# Side-chain changes in a minibinder against a plasmid pRiA4b ORF-3 family protein

The target was a plasmid pRiA4b ORF-3 family protein from unclassified Caldilineaceae.

Target sequence: MPSTSFLLRVDLQGASPKIWRRFFVPPSITLPELHRVVQAVMGWHRPRSWHFVIRRKCYPDTELMSEGSDMAKVALCSLVGRRGMIFQYICQFEDTWKHRLTLSNDHFDSSKLDVDTMCVAGEGACPPRDVGGIEGYVEFLRAFEDPEHPDHYDILDEFGEDFDRDEFYLDRINASLRALT

Starting binder sequence: MSKEAEEVLEEFEELVKKMKSPYAEVYLFIAEQFKSEFGDSPEMLEDLQAVIETLRKEIKKRKK

Predicted structure:
Amino acid sequence: MPSTSFLLRVDLQGASPKIWRRFFVPPSITLPELHRVVQAVMGWHRPRSWHFVIRRKCYPDTELMSEGSDMAKVALCSLVGRRGMIFQYICQFEDTWKHRLTLSNDHFDSSKLDVDTMCVAGEGACPPRDVGGIEGYVEFLRAFEDPEHPDHYDILDEFGEDFDRDEFYLDRINASLRALT
Amino acid sequence: MSKEAEEVLEEFEELVKKMKSPYAEVYLFIAEQFKSEFGDSPEMLEDLQAVIETLRKEIKKRKK
């Protein structure tokens, strides 16, 4: 039987303008695998920790466990399965970044594709990971984009001149996803 | 609304072909899935329009 996929949307919580990705995964994807997919579609790299919150239960980072855990084999489809279900993904660097995941389609037909995971849409650049969370990102953008801002040149010196808040490069994201398998 | 969605999808398909992506066949197949679901999901049309603007920027960068 041809398999179907879960079509998910991830939104960075609190971001304005919106920062989001739409992607599909196999329903059998484990939570650690989904963590790596979310990192790749967003553009995050090597958080100190992560967890999911699904139906008010916390599913912790299995890489911080001292021994093998059955949690590392928990499939997403065993926890969610209804179109419209929302759950959270949280990753921690110096700052905490909260994401909302939505199951947009639980029967997305991917049976004719050679891949089981792919990003298909998105908008907005991933923030610099150490900018001070969402509130810090708002202030970062104000300083970065206004040459009259008193912190403007300090921000350029620390983060460089090349940041583009609207950067979204679909092929680069999908190359990162292919590298996971 | 239906005609608008078709025009957006046609533009998406044209942009995918122009970008010479190694994933072009996947993107075109996905566009076909969006055609079948647009009556049910105006959110997906908005998503696709955002991706189109992104691809336009990417194509301009590659021509420099």

All structures and binding effects described here were predicted by computation, and none was measured experimentally.

## The loop and helix 3

The first mutant, P22H, replaced a proline in the binder's loop that only grazed the target's D171. It underperformed the starting design in silico and was dropped. No reliable pose emerged to show the histidine's contacts. Proline restricts the backbone, so it may have held the loop in a useful shape.

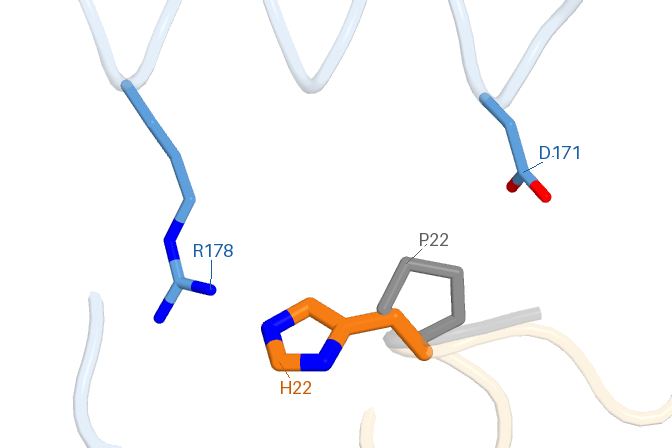
P22H near the target's D171 and R178, with the old side chain in gray, the new one in orange and target residues in blue. The close-ups each come from a single predicted structure, whose polar contacts are dashed; the description keeps to bonds found in a majority of the models.

In the binder's helix 3, T54S removed a methyl group from a residue resting against the target's F168. Predicted binding was stronger, and this mutant became the running best. Serine kept that contact and added a hydrogen bond to the F168 backbone, perhaps because the smaller side chain could orient its hydroxyl more freely.

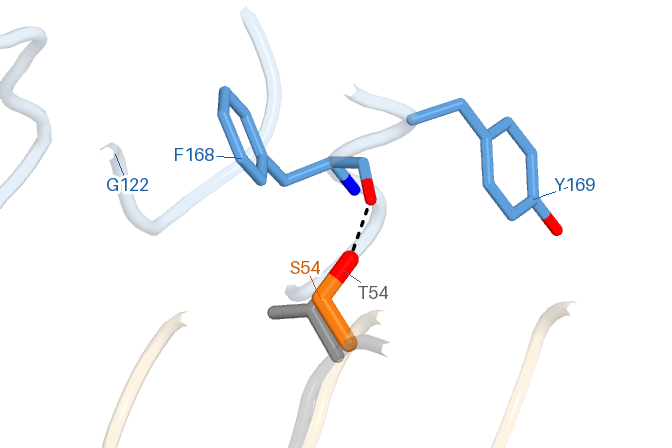
T54S with the target's G122, F168 and Y169.

Back in the loop, Y23Q replaced a tyrosine that lay against the target's M118, D171, N174 and R178 and hydrogen-bonded to the A175 backbone. The mutant underperformed the running best in silico. Glutamine only brushed that surface, although the binder's Y27 gained packing against D171. A flexible amide was probably a poor substitute for a broad ring.

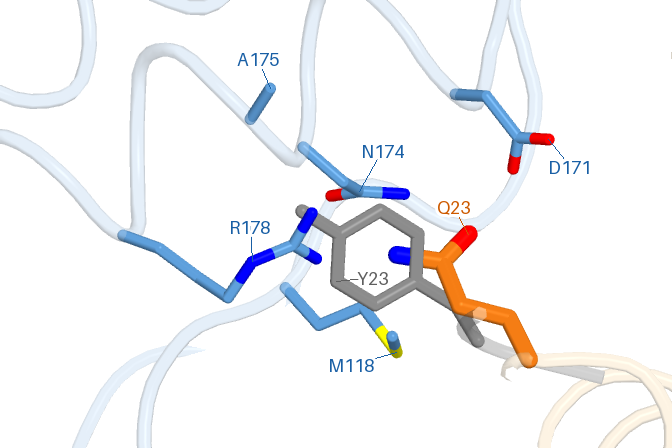
Y23Q with the target's M118, D171, N174, A175 and R178.

M44Q altered a helix 3 methionine that leaned on the target's R22. Predicted binding weakened. Glutamine made no lasting contact with the target, suggesting that the less polar methionine had better suited the arginine's hydrocarbon stem.

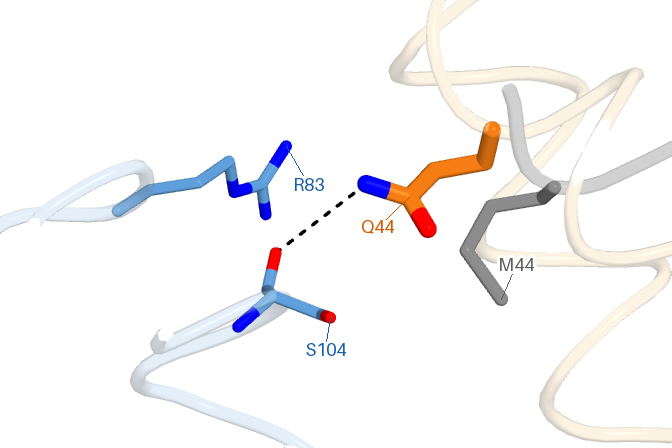
M44Q with the target's R83 and S104, showing the old binder superimposed on the new pose.

## Helix 1 and the target's strands

V8A shortened a residue in the binder's helix 1 that had no persistent target contact. Predicted binding was essentially unchanged, and valine stayed. Alanine also made no steady contact, which probably explains why the difference mattered little.

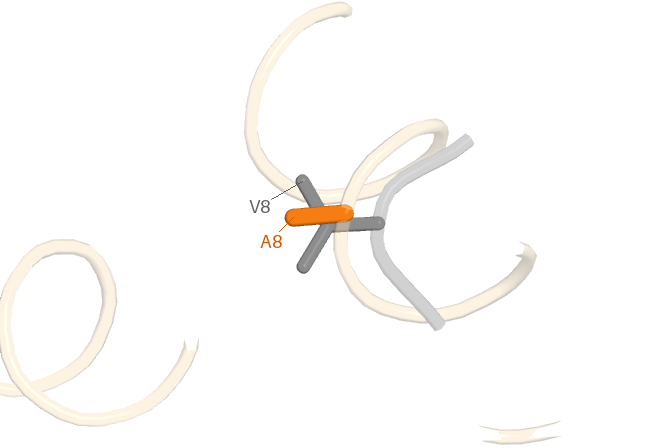
V8A, with no target residue near enough to be drawn.

V51W put tryptophan where a helix 3 valine touched A121, on a target strand. This mutant underperformed in silico. The ring reached the target's V120 and L170 as well as A121, so the contacts alone did not explain the result. Its bulk may have been hard to accommodate between the helix and the target.

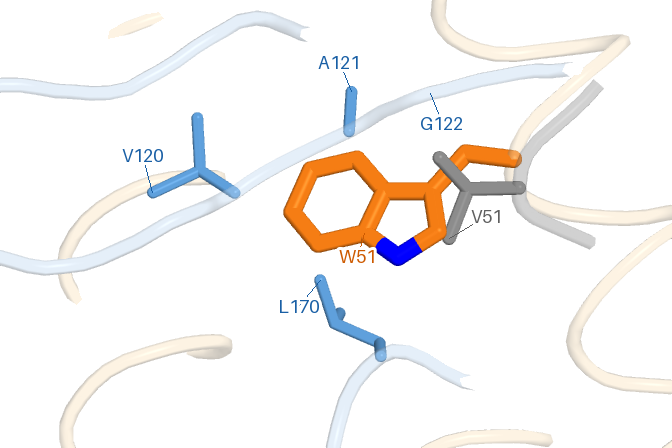
V51W with the target's V120, A121, G122 and L170.

## Helix 2 and the target's loop around L113

V26Y enlarged a helix 2 residue that sat against the target's L113 and M118. The mutant outperformed the running best in silico and took its place. Tyrosine retained those partners, reached V115 and hydrogen-bonded to D114. Nearby, the binder's F29 gained contact with the target's S110, and its I30 with L113 and M118. A ring with a polar tip seemed well suited to this mixture of hydrophobic and acidic residues.

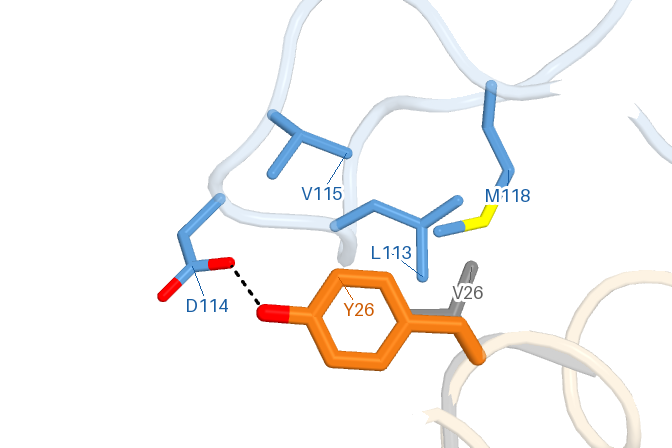
V26Y with the target's L113, D114, V115 and M118.

## Across the three helices

The next mutant combined F12Y in helix 1, A31G in helix 2 and D47S in helix 3. Neither F12 nor A31 steadily touched the target, whereas D47 formed salt bridges with its R9 and R22 and rested against W20. Predicted binding was stronger, and all three substitutions entered the running best.

Y12 and G31 still made no lasting target contact, while S47 hydrogen-bonded to R22. The binder's E46 took over the contacts with R9 and W20, though it also approached the target's similarly charged E123. The binder's K57 lost its salt bridge to D166. This rearrangement may have helped, but no substitution was tested alone, so none could be credited.

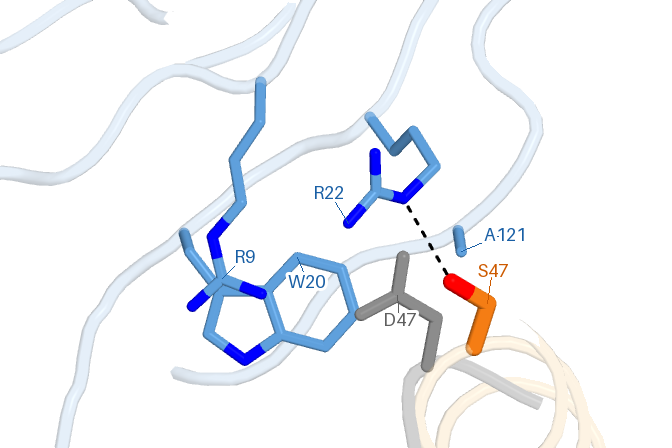
D47S with the target's R9, W20, R22 and A121.

## Polar contacts on helices 2 and 3

K61E reversed the charge of a helix 3 residue that hydrogen-bonded to the target's Y169. The mutant performed about as well as the running best in silico and was not adopted. Glutamate scarcely reached Y169, suggesting that the hydrogen bond had contributed little.

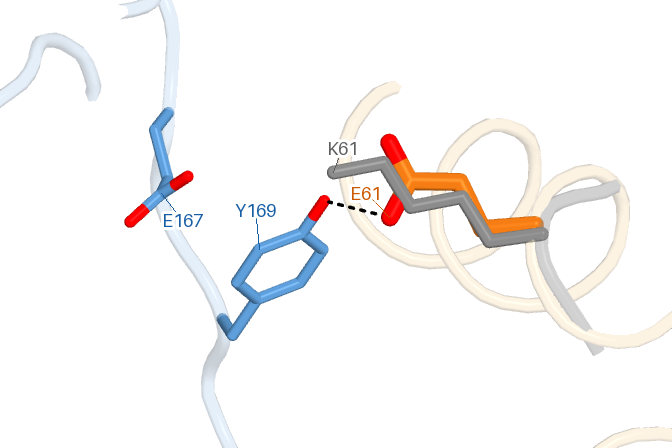
K61E with the target's E167 and Y169.

E37D shortened an acidic helix 2 side chain that hydrogen-bonded to the target's N105. Predicted binding hardly moved, so glutamate remained. Aspartate preserved the bond, and the binder's F34 picked up contact with the target's R22. Either length apparently placed the carboxylate within reach.

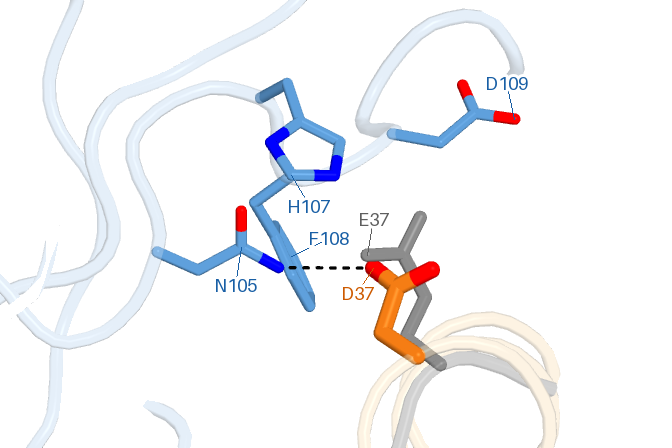
E37D with the target's N105, H107, F108 and D109.

K61Q put a neutral amide in place of the lysine bonded to the target's Y169. Again predicted binding was about the same, and lysine stayed. Glutamine maintained the hydrogen bond. With positive, negative and neutral residues faring alike, charge seemed unimportant here.

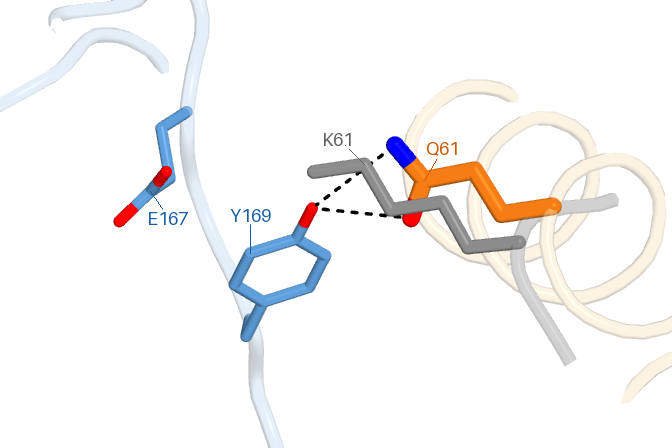
K61Q with the target's E167 and Y169.

## The surface around the target's D171 and N174

Y23H placed a smaller ring at the binder's loop position spanning the target's M118, D171, N174, A175 and R178. It underperformed in silico. Histidine touched M118 and N174 and hydrogen-bonded to D171, but lost A175 and R178. New contacts from the binder's Y27 to M118 and F34 to R22 evidently did not compensate. Like glutamine, histidine probably offered too little nonpolar surface.

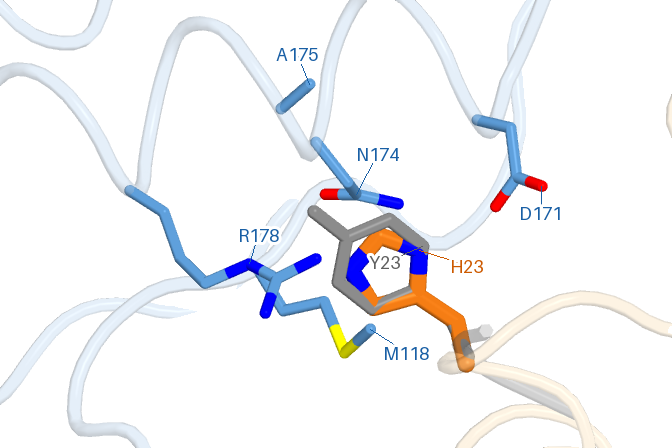
Y23H with the target's M118, D171, N174, A175 and R178.

Y23F removed only the hydroxyl from the same tyrosine, which hydrogen-bonded to the target's A175 backbone. Predicted binding was comparable, and the running best kept tyrosine. Phenylalanine covered the same target residues without that bond. Elsewhere, the binder's K57 gained a salt bridge to D164, while its I30, F34 and V51 lost contact with L113, F108 and L170, respectively. Together, the substitutions at position 23 suggested that the six-membered ring mattered more than the hydroxyl.

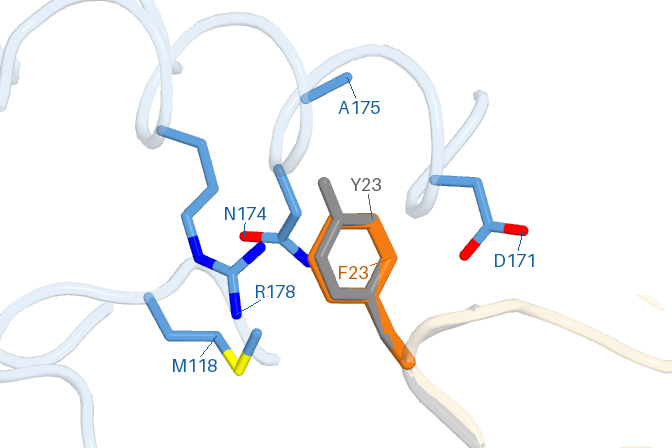
Y23F with the target's M118, D171, N174, A175 and R178.

In helix 2, Y27W replaced a tyrosine that nestled against the target's L170 and hydrogen-bonded to D171 and N174. Weaker predicted binding followed. Tryptophan touched M118, V120 and L170 but made neither hydrogen bond. The binder's S21 also lost its bond to D171, and its Y23 lost contact with M118 and D171, although F38 gained the target's R22 and A50 gained A121 and G122. The larger ring, lacking a hydroxyl, probably disrupted the network around D171.

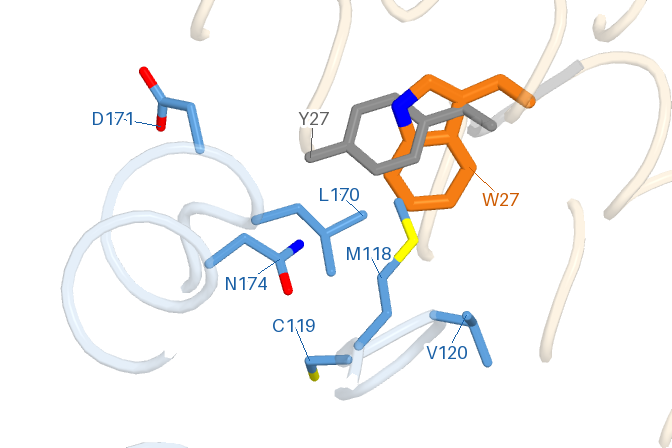
Y27W with the target's M118, C119, V120, L170, D171 and N174.

Y27Q, E46I and S54A were then made together. Y27 had engaged the target's L170, D171 and N174; E46 had paired with R9 and lain against W20, near E123; and S54 had touched F168 and bonded to its backbone. Predicted binding was far weaker, and the mutant was discarded. No trustworthy pose was obtained. Disturbing several polar anchors at once was a plausible cause, but the individual effects could not be separated.

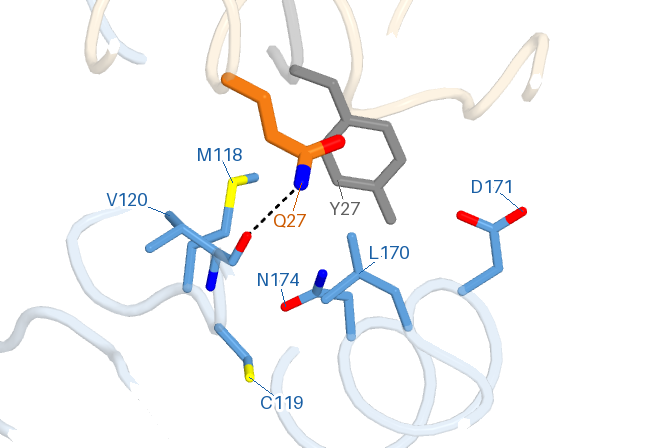
Y27Q with the target's M118, C119, V120, L170, D171 and N174.

## The complete interface

The best design overall carried F12Y, V26Y, A31G, D47S and T54S. It far outperformed the starting design in silico, and its interface was predicted with confidence.

Final binder sequence: MSKEAEEVLEEYEELVKKMKSPYAEYYLFIGEQFKSEFGDSPEMLESLQAVIESLRKEIKKRKK

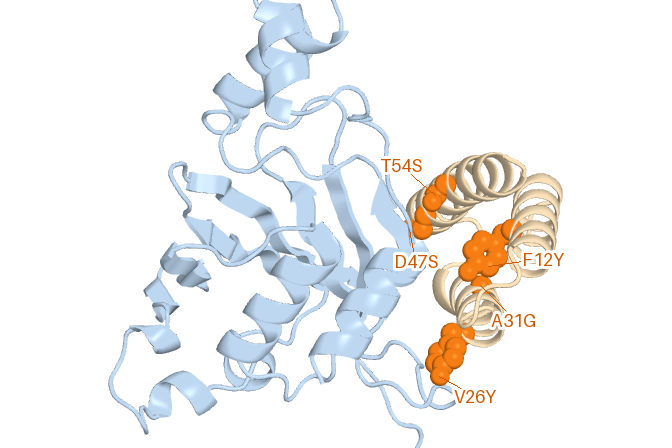
The final complex, with the target in pale blue, the binder in pale orange and the side chains that differ from the start as orange spheres.

The predictions favored aromatic residues along the binder's loop and helix 2: tyrosine or phenylalanine at 23 against the target's M118 and adjacent helix, tyrosine at 26 against L113 to V115, and tyrosine at 27 to bond with D171 and N174. The binder's F29, I30 and F34 extended this hydrophobic face over the target's F108, L113 and V120, though they were never varied.

On helix 3, the predictions favored compact residues, with valine at 51 and serine at 54 to reach the target's F168 backbone. The binder's E43, E46 and S47 met the target's R9 and R22, but their separate contributions remained unknown. Positions 8, 37 and 61 tolerated the substitutions tried. The changes to avoid, as modelled, were tryptophan at 27 or 51, glutamine or histidine at 23, histidine for the loop's P22, glutamine for M44, and the combination of Y27Q, E46I and S54A.